The surface this nanobody covers is a stretch of β-strands and neighboring loops, where hydrophobic side chains lie among acidic ones. It belongs to a DUF1344 domain-containing protein from Pseudaminobacter manganicus.

Target sequence: MVMSIPVSADTAEGTIRQIDLEALTMTLSDGRTYKLPGEINLDGLSVGMAVIVAYEEAGGENRITDMVFLDD

Starting nanobody: QVQLQESGGGLVQAGGSLRLSCAASGNIIYIYDWGWYRQAPGKEREFVAGIVGSVTDYADSVKGRFTISRDNAKNTVYLQMNSLKPEDTAVYYCAAYLPVFNADYWGQGTQVTVSS

Predicted complex (target, then binder):
């Protein structure tokens, strides 16, 4: 891969239950809390939204690397 | 499914500037890993610039002249190309890596031609 970052990522699917703007985290319906990237556009996120995230576990955090919404 | 579309290429005189754009379409909220690559006729495709989160990286041949940036509200990455040289003539490709799909995505390319 010509991109510079090797990614060992897991995925999770769920609905957003909570967004914590101070901690920059979100909680999905799977009961897990995920760290949002600092540069994310928060205007596109809302509680109740169905998403799939890819993340890596680092330093006790589940850090999101990409996110898509589920439609139809 | 994700599609990438480049724009902003064209013909420019040496010393000039161009700004390339690459818009992602599909059900995307956030893409962490974007890149720009280029390919001149008869040459291998080469890395130009990348942005991973907030961290940027550049090929030595373009450092100080090119700047990669993103607009996450538009799911768009940019390449600002200044002080262009004839050697920068190539088809420029946008790329993104999405671990959620375990896949790389590429645009169709946009031609940049720098005349002396």
């Amino acid at each position: 891969m010509v991109m510079s970052i090797p990614v060992s990522a897991d995925t999770a699917e769920g609905t957003i239950r909570q967004i914590d703007l101070e901690a920059l985290t979100m909680t999905l319906s799977d009961g897990r809390t995920y760290k949002l990237p600092g540069e994310i556009n928060l205007d596109g996120l809302s509680v109740g939204m169905a998403v799939i995230v890819a993340y890596e576990e680092a330093g006790g955090e589940n850090r999101i690397t990409d996110m898509v919404f589920l439609d139809d | 499914q994700v599609q990438l579309q480049e724009s902003g290429g064209g013909l420019v005189q040496a010393g000039g500037s161009l700004r390339l754009s690459c818009a992602a379409s599909g059900n995307i909220i956030y893409i962490y890993d974007w890149g720009w690559y280029r390919q001149a006729p008869g040459k291998e495709r080469e890395f130009v610039a990348g942005i991973v989160g907030s961290v940027t990286d550049y090929a030595d041949s373009v450092k100080g002249r090119f700047t990669i940036s993103r607009d996450n509200a538009k799911n768009t990455v940019y390449l600002q190309m200044n002080s262009l040289k004839p050697e920068d003539t190539a088809v420029y490709y946008c790329a993104a890596y999405l671990p959620v799909f375990n896949a790389d995505y590429w645009g169709q390319g946009t031609q940049v031609t720098v005349s002396s």

Numbering runs sequentially along each chain, without an antibody scheme. At the start, the binder's CDR1 lies along the target strand from Thr65 to Phe69, while CDR3 reaches across to the target's Ile52, Val53 and Ala54. Every structure and outcome here is a computer prediction, and none is a measurement. Each step makes substitutions in the parent, the best design so far, and is compared with it.

Q: What happens with I29V in CDR1 and D104I in CDR3?

A: The modelled interface deteriorates. Valine keeps Ile29's backbone hydrogen bond to the target's Met67, but the shorter side chain gives up Met49 and Phe69 while picking up Ile40. Binder Ile104 settles against the target's Met3, and binder Tyr30 and Asn72 lose their hydrogen bonds to Glu39. Either substitution could be responsible, and neither is kept.

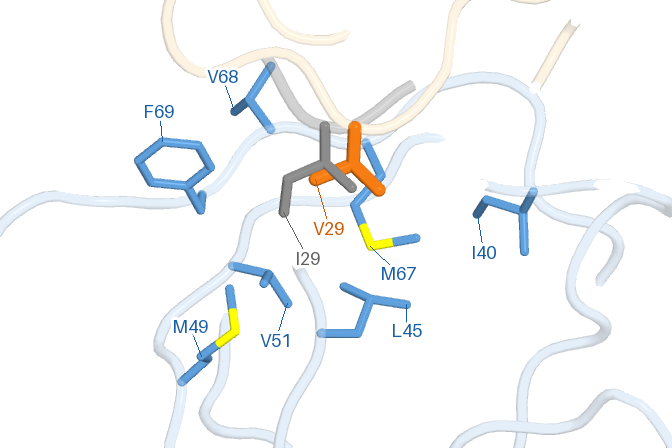
I29V is shown near Leu45, Met49, Met67 and Phe69, with the old side chain gray, the new one orange and the target's residues blue. Each close-up shows one of several predicted models, with close polar atoms joined by dashes; the text follows the consensus of the predictions, so the two can differ.

Q: How does L98N in CDR3 fare?

A: It is predicted to bind worse. Binder Leu98 only grazes the target's Asp66, yet with polar asparagine there the complex has no reliable pose. So little contact does not explain the loss, and the parent stands.

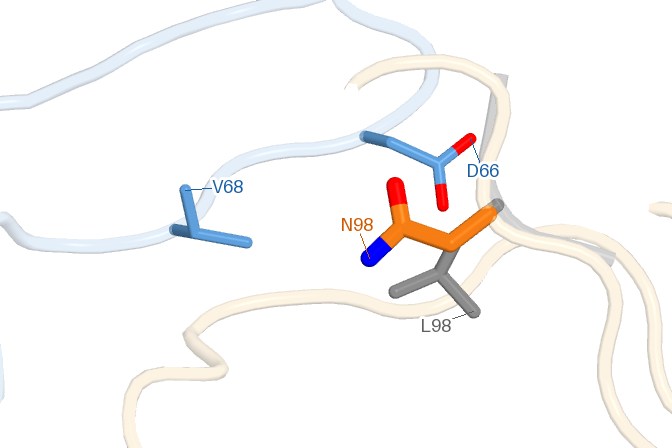
L98N is shown near the target's Asp66 and Val68.

Q: What about L98P at the same position?

A: The calculation disfavors it, so leucine stays. Again the binder cannot be placed with confidence. Proline restricts the backbone and lacks an amide hydrogen, so it may disturb the shape of CDR3.

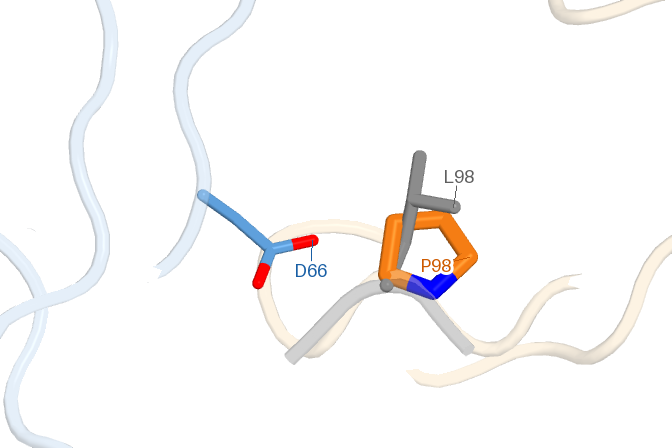
L98P is shown beside the target's Asp66.

Q: What does V100F do, further along CDR3?

A: It is expected to hurt. Binder Val100 rests on the target's Ile52, Val53, Ala54 and Asp66, with a backbone hydrogen bond to Asp66. Phenylalanine spreads onto Met67 and Val68 too, but loses that bond. Binder Tyr32 gains one to Asp66, while Tyr30 and Asn72 let go of Glu39. The ring may shift the binder's seating, and valine is retained.

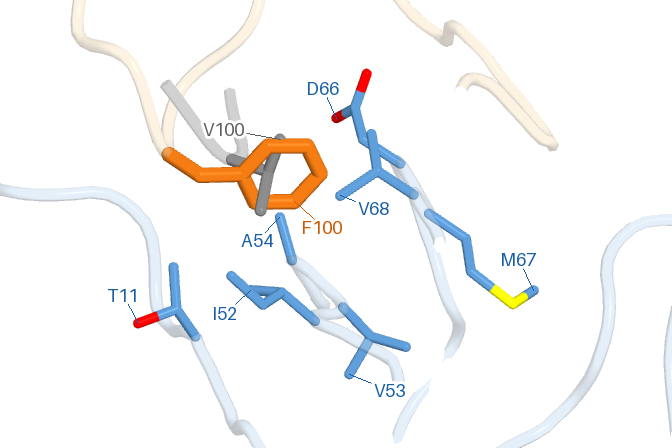
V100F is shown among the target's Ile52, Val53, Ala54, Asp66, Met67 and Val68.

Q: How is L98F received?

A: It is predicted to bind far worse and is dropped. No dependable pose emerges, even though phenylalanine is hydrophobic. With a polar, a cyclic and an aromatic replacement all disfavored, binder Leu98 probably matters for how its shape supports the loop, more than for its faint contact with the target's Asp66.

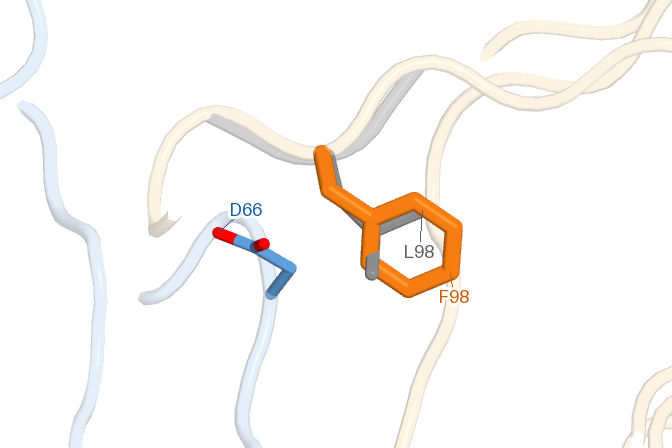
L98F is shown next to the target's Asp66.

Q: What comes of V52R in CDR2?

A: It is predicted to be harmless, with no clear gain. Binder Val52 hardly reaches the target's Ser4, whereas the longer arginine hydrogen-bonds to the backbone of Ile5. A bond to this possibly mobile N-terminal segment may be worth little, and the parent is unchanged.

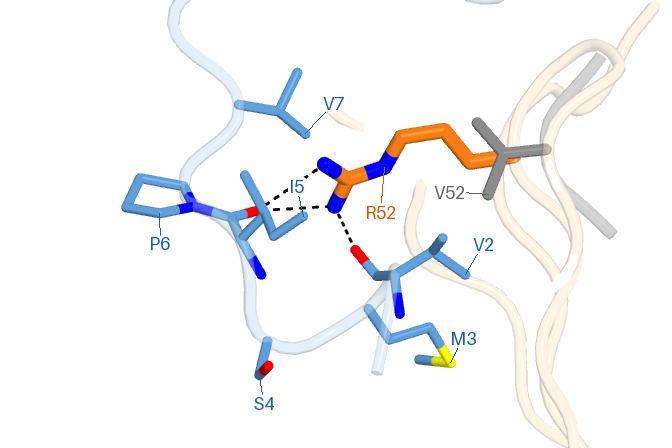
V52R is shown beside the target's segment from Val2 to Val7.

Q: What if I29V is paired with W34G, both in CDR1?

A: The pair is strongly disfavored by the calculation and is discarded. The pose becomes uncertain, which did not happen when valine appeared in the first step. Suspicion therefore falls on W34G, though it is not tested alone. Binder Trp34 merely brushes the target's Met3, but this position usually faces a nanobody's core, where glycine would leave a cavity.

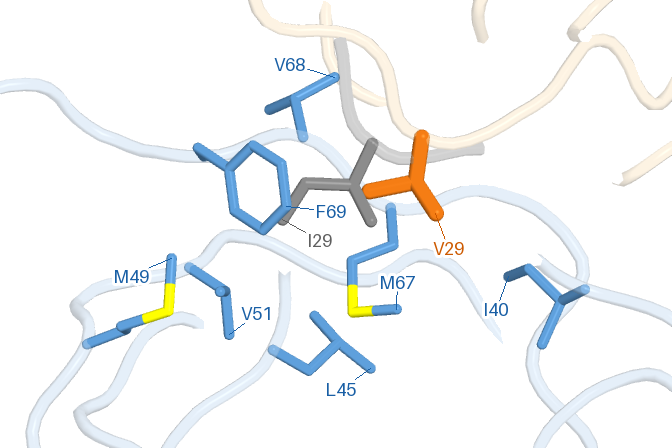
I29V is shown with the target's Ile40, Leu45, Met49, Met67 and Phe69.

Q: Where does P99D in CDR3 lead?

A: The predicted binding is about the same. Binder Pro99 lies against the target's Asp66. Aspartate instead touches Ala9 and Ala54, hydrogen-bonds to Thr65 and makes a backbone bond to Asp66. It also brings a negative charge close to Asp66, which may cancel the benefit. Proline remains in the parent.

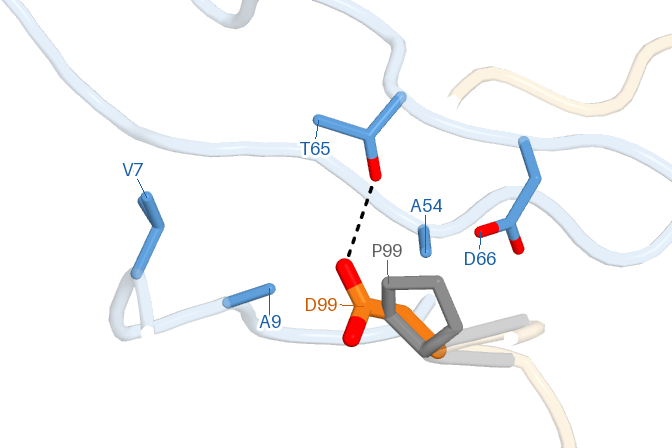
P99D is shown near the target's Ala9, Ala54, Thr65 and Asp66.

Q: What happens when V52R comes together with Y97R in CDR3?

A: The modelled interface improves greatly, and this becomes the parent. Binder Tyr97 lies on the target's Met3 and Val7, while Arg97 runs along Val2, Ile5 and Val7 and hydrogen-bonds to the backbones of the first two. Binder Arg52 now touches Met1. Arginine suits exposed backbone carbonyls, and positive charge may also suit this acidic target. Since V52R alone changes little, the gain probably comes from Y97R or from the combination.

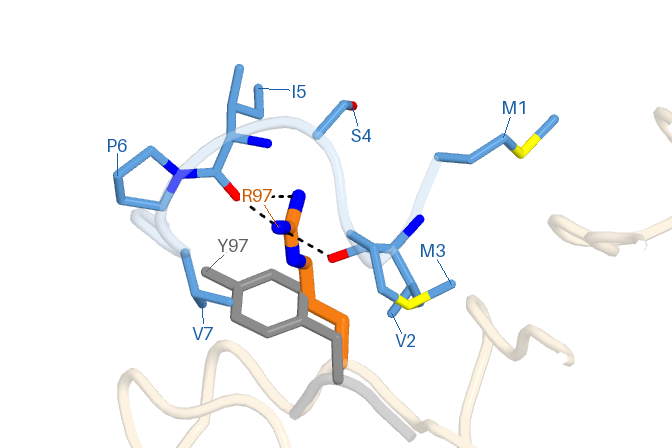
Y97R is shown along the target's segment from Met1 to Val7.

Q: How does P99D fare in this parent?

A: Here it is predicted to be helpful, and it is carried forward. Binder Asp99 again bonds to the target's Thr65 and Asp66, despite the nearby negative charges of Glu56 and Asp66. It keeps proline's contact with Ala9 and gives up Val7. Binder Tyr37 gains a bond to the backbone of Met1, while Arg97 loses its bond to Ile5. Perhaps the added arginines make an acid easier to accommodate; a substitution's value can depend on its background.

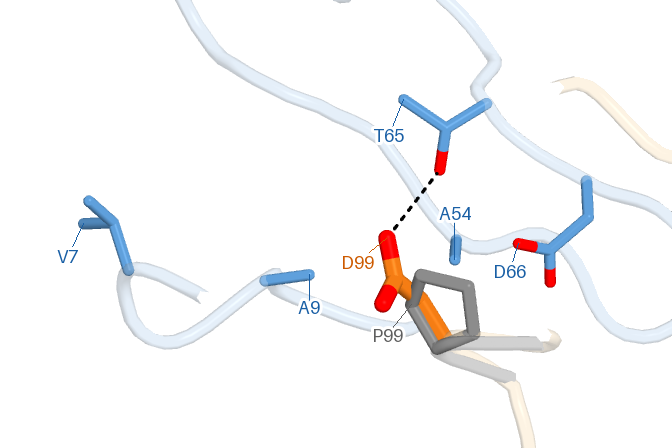
P99D is shown with the target's Val7, Ala9, Thr65 and Asp66.

Q: What do D33F in CDR1 and D99E in CDR3 bring?

A: The calculation finds little difference, and the parent stays. Binder Glu99 keeps the backbone bond to the target's Asp66 and escapes the close like charges, but loses the bond to Thr65. Binder position 33 trades Met1 for Met3, Tyr37 loses its bond to Met1, and Arg70 loses a salt bridge to Glu39. Gains and losses may balance.

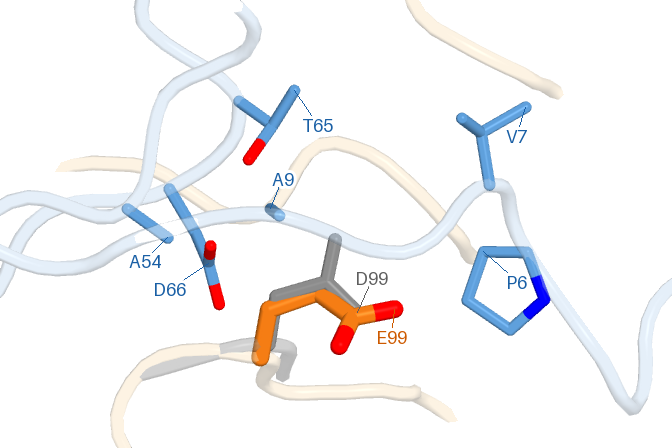
D99E is shown near the target's Ala9, Thr65 and Asp66.

Q: What follows from W34F in CDR1 with S54N in CDR2?

A: The pair is expected to hurt badly and is not kept. Binder Trp34 and Ser54 only skim the target's Met1 and Glu39, respectively, yet the variant has no trustworthy pose. Both replacements of Trp34 accompany large losses, which fits a structural role, although S54N could also contribute.

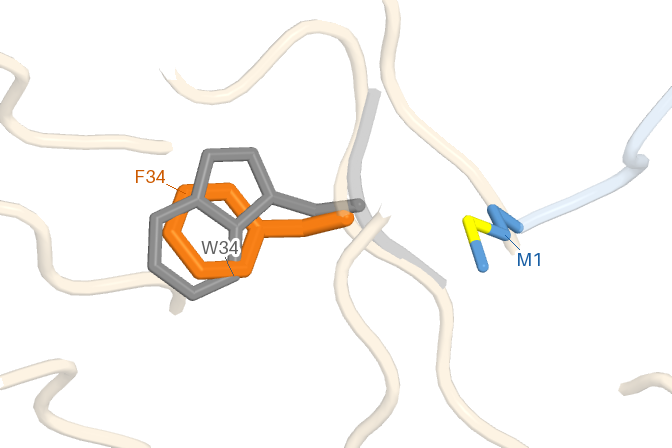
W34F is shown near the target's Met1, with the variant laid onto the parent's pose.

Q: How do I29L and Y32R, both in CDR1, turn out?

A: This design is predicted to bind better and becomes the parent. Binder Leu29 keeps the target's Leu45, Met67, Val68 and Phe69 and adds Met49, which isoleucine does not reach in the preceding parent. Binder Arg32 preserves tyrosine's backbone bond to Thr65 and adds a salt bridge to Glu56. Binder Asn27 also gains a bond to Asp71. Fuller hydrophobic packing and charge pairing are both plausible causes.

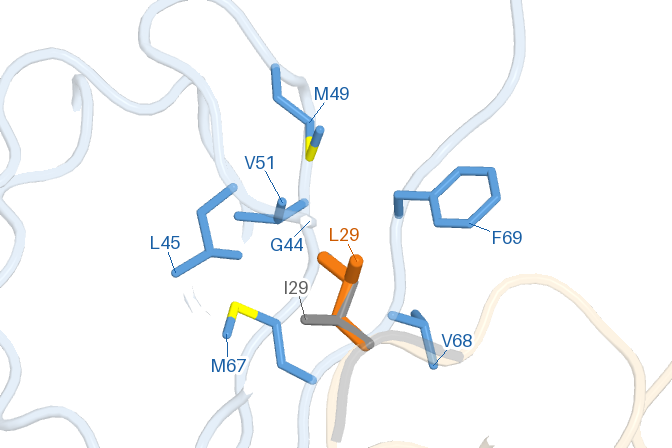
I29L is shown among the target's Leu45, Met49, Met67, Val68 and Phe69.

Q: What is the effect of A96W in CDR3?

A: It is predicted to be harmful, so alanine stays. Despite its bulk, tryptophan makes no more than alanine's glancing contact with the target's Met3, and binder Asn27 loses its bond to Asp71. The ring may crowd the binder's own loops.

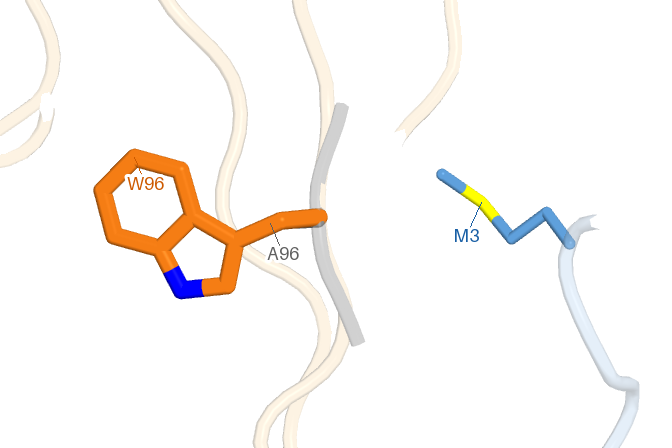
A96W is shown near the target's Met3.

Q: What about R32G in CDR1 with D57T in CDR2?

A: The modelled interface holds about level, and the parent is retained. Binder Gly32 loses the salt bridge to the target's Glu56 but keeps the backbone bond to Thr65. Binder position 57 has no lasting target contact either way. Meanwhile, binder Arg70 regains its salt bridge to Glu39. The Glu56 bridge thus seems dispensable, or at least replaceable.

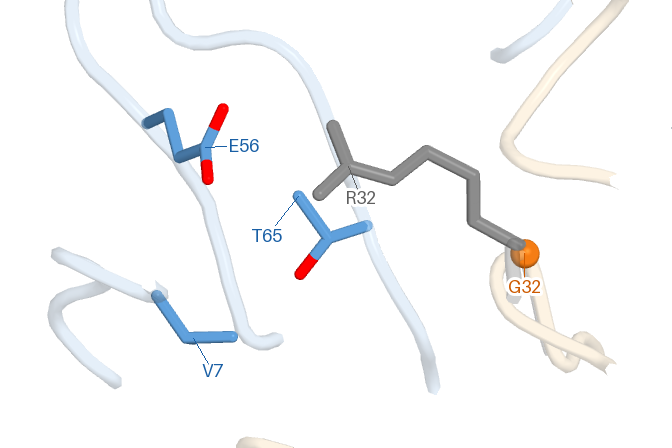
R32G is shown near the target's Glu56 and Thr65.

Q: What results from Y30A in CDR1 with G53K in CDR2?

A: The modelled interface deteriorates sharply, and the pair is dropped. No convincing pose remains. In the parent, binder Tyr30 lies against the target's Pro37, Glu39, Ile40 and Thr65 and hydrogen-bonds to Glu39, a spread that alanine could not cover. Lysine may also be hard to fit at binder Gly53, on the fringe of Glu39, so the causes cannot be separated.

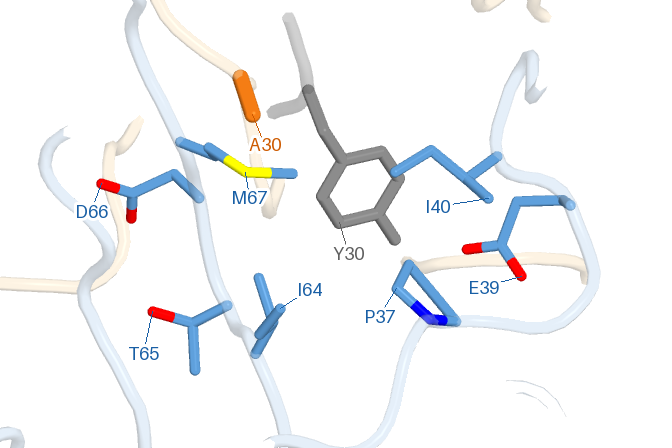
Y30A is shown near the target's Pro37, Glu39, Ile40 and Thr65, with the variant laid onto the parent's pose.

The best design overall carries I29L, Y32R, V52R, Y97R and P99D. Its modelled interface is confident, and it is predicted to bind far better than the start.

Final nanobody: QVQLQESGGGLVQAGGSLRLSCAASGNILYIRDWGWYRQAPGKEREFVAGIRGSVTDYADSVKGRFTISRDNAKNTVYLQMNSLKPEDTAVYYCAARLDVFNADYWGQGTQVTVSS

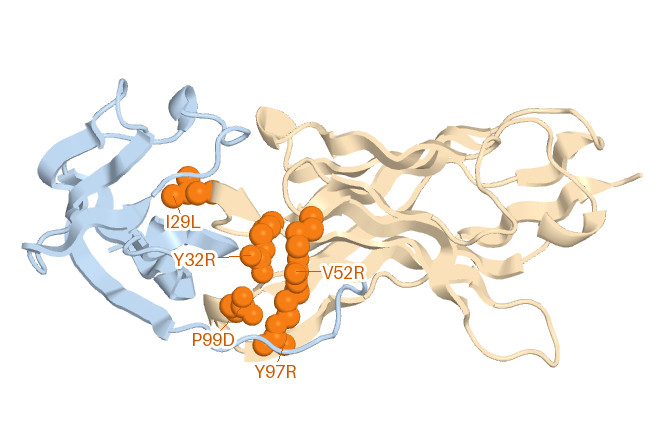
The whole final complex is shown with the target pale blue, the binder pale orange and the side chains that differ from the start as orange spheres.

For this target, the predictions favor a CDR1 that pairs with a strand, through backbone bonds from binder positions 27, 30 and 32 to the target's Phe69, Met67 and Thr65. Position 29 also bonds to Met67 and suits a leucine-sized hydrophobic side chain in the patch around Leu45, Met49 and Phe69. Tyrosine at 30 covers Pro37, Glu39 and Ile40, while the side chain at 32 appears more forgiving.

In the binder's CDR3, they favor leucine at 98, a hydrogen-bonding aspartate at 99 once the arginines at 52 and 97 are present, and compact valine at 100, with Phe101 resting on the target's Val68. Those arginines arrive with the large predicted gain, but neither is a prominent contact in the final model, so their role is uncertain.

The predictions argue against large aromatic rings at binder positions 96, 98 and 100, and against changes that release the target's Glu39 from Tyr30 and Asn72. They also suggest leaving Trp34 and Leu98 in place, since a residue that makes little contact with the target may still support those that do.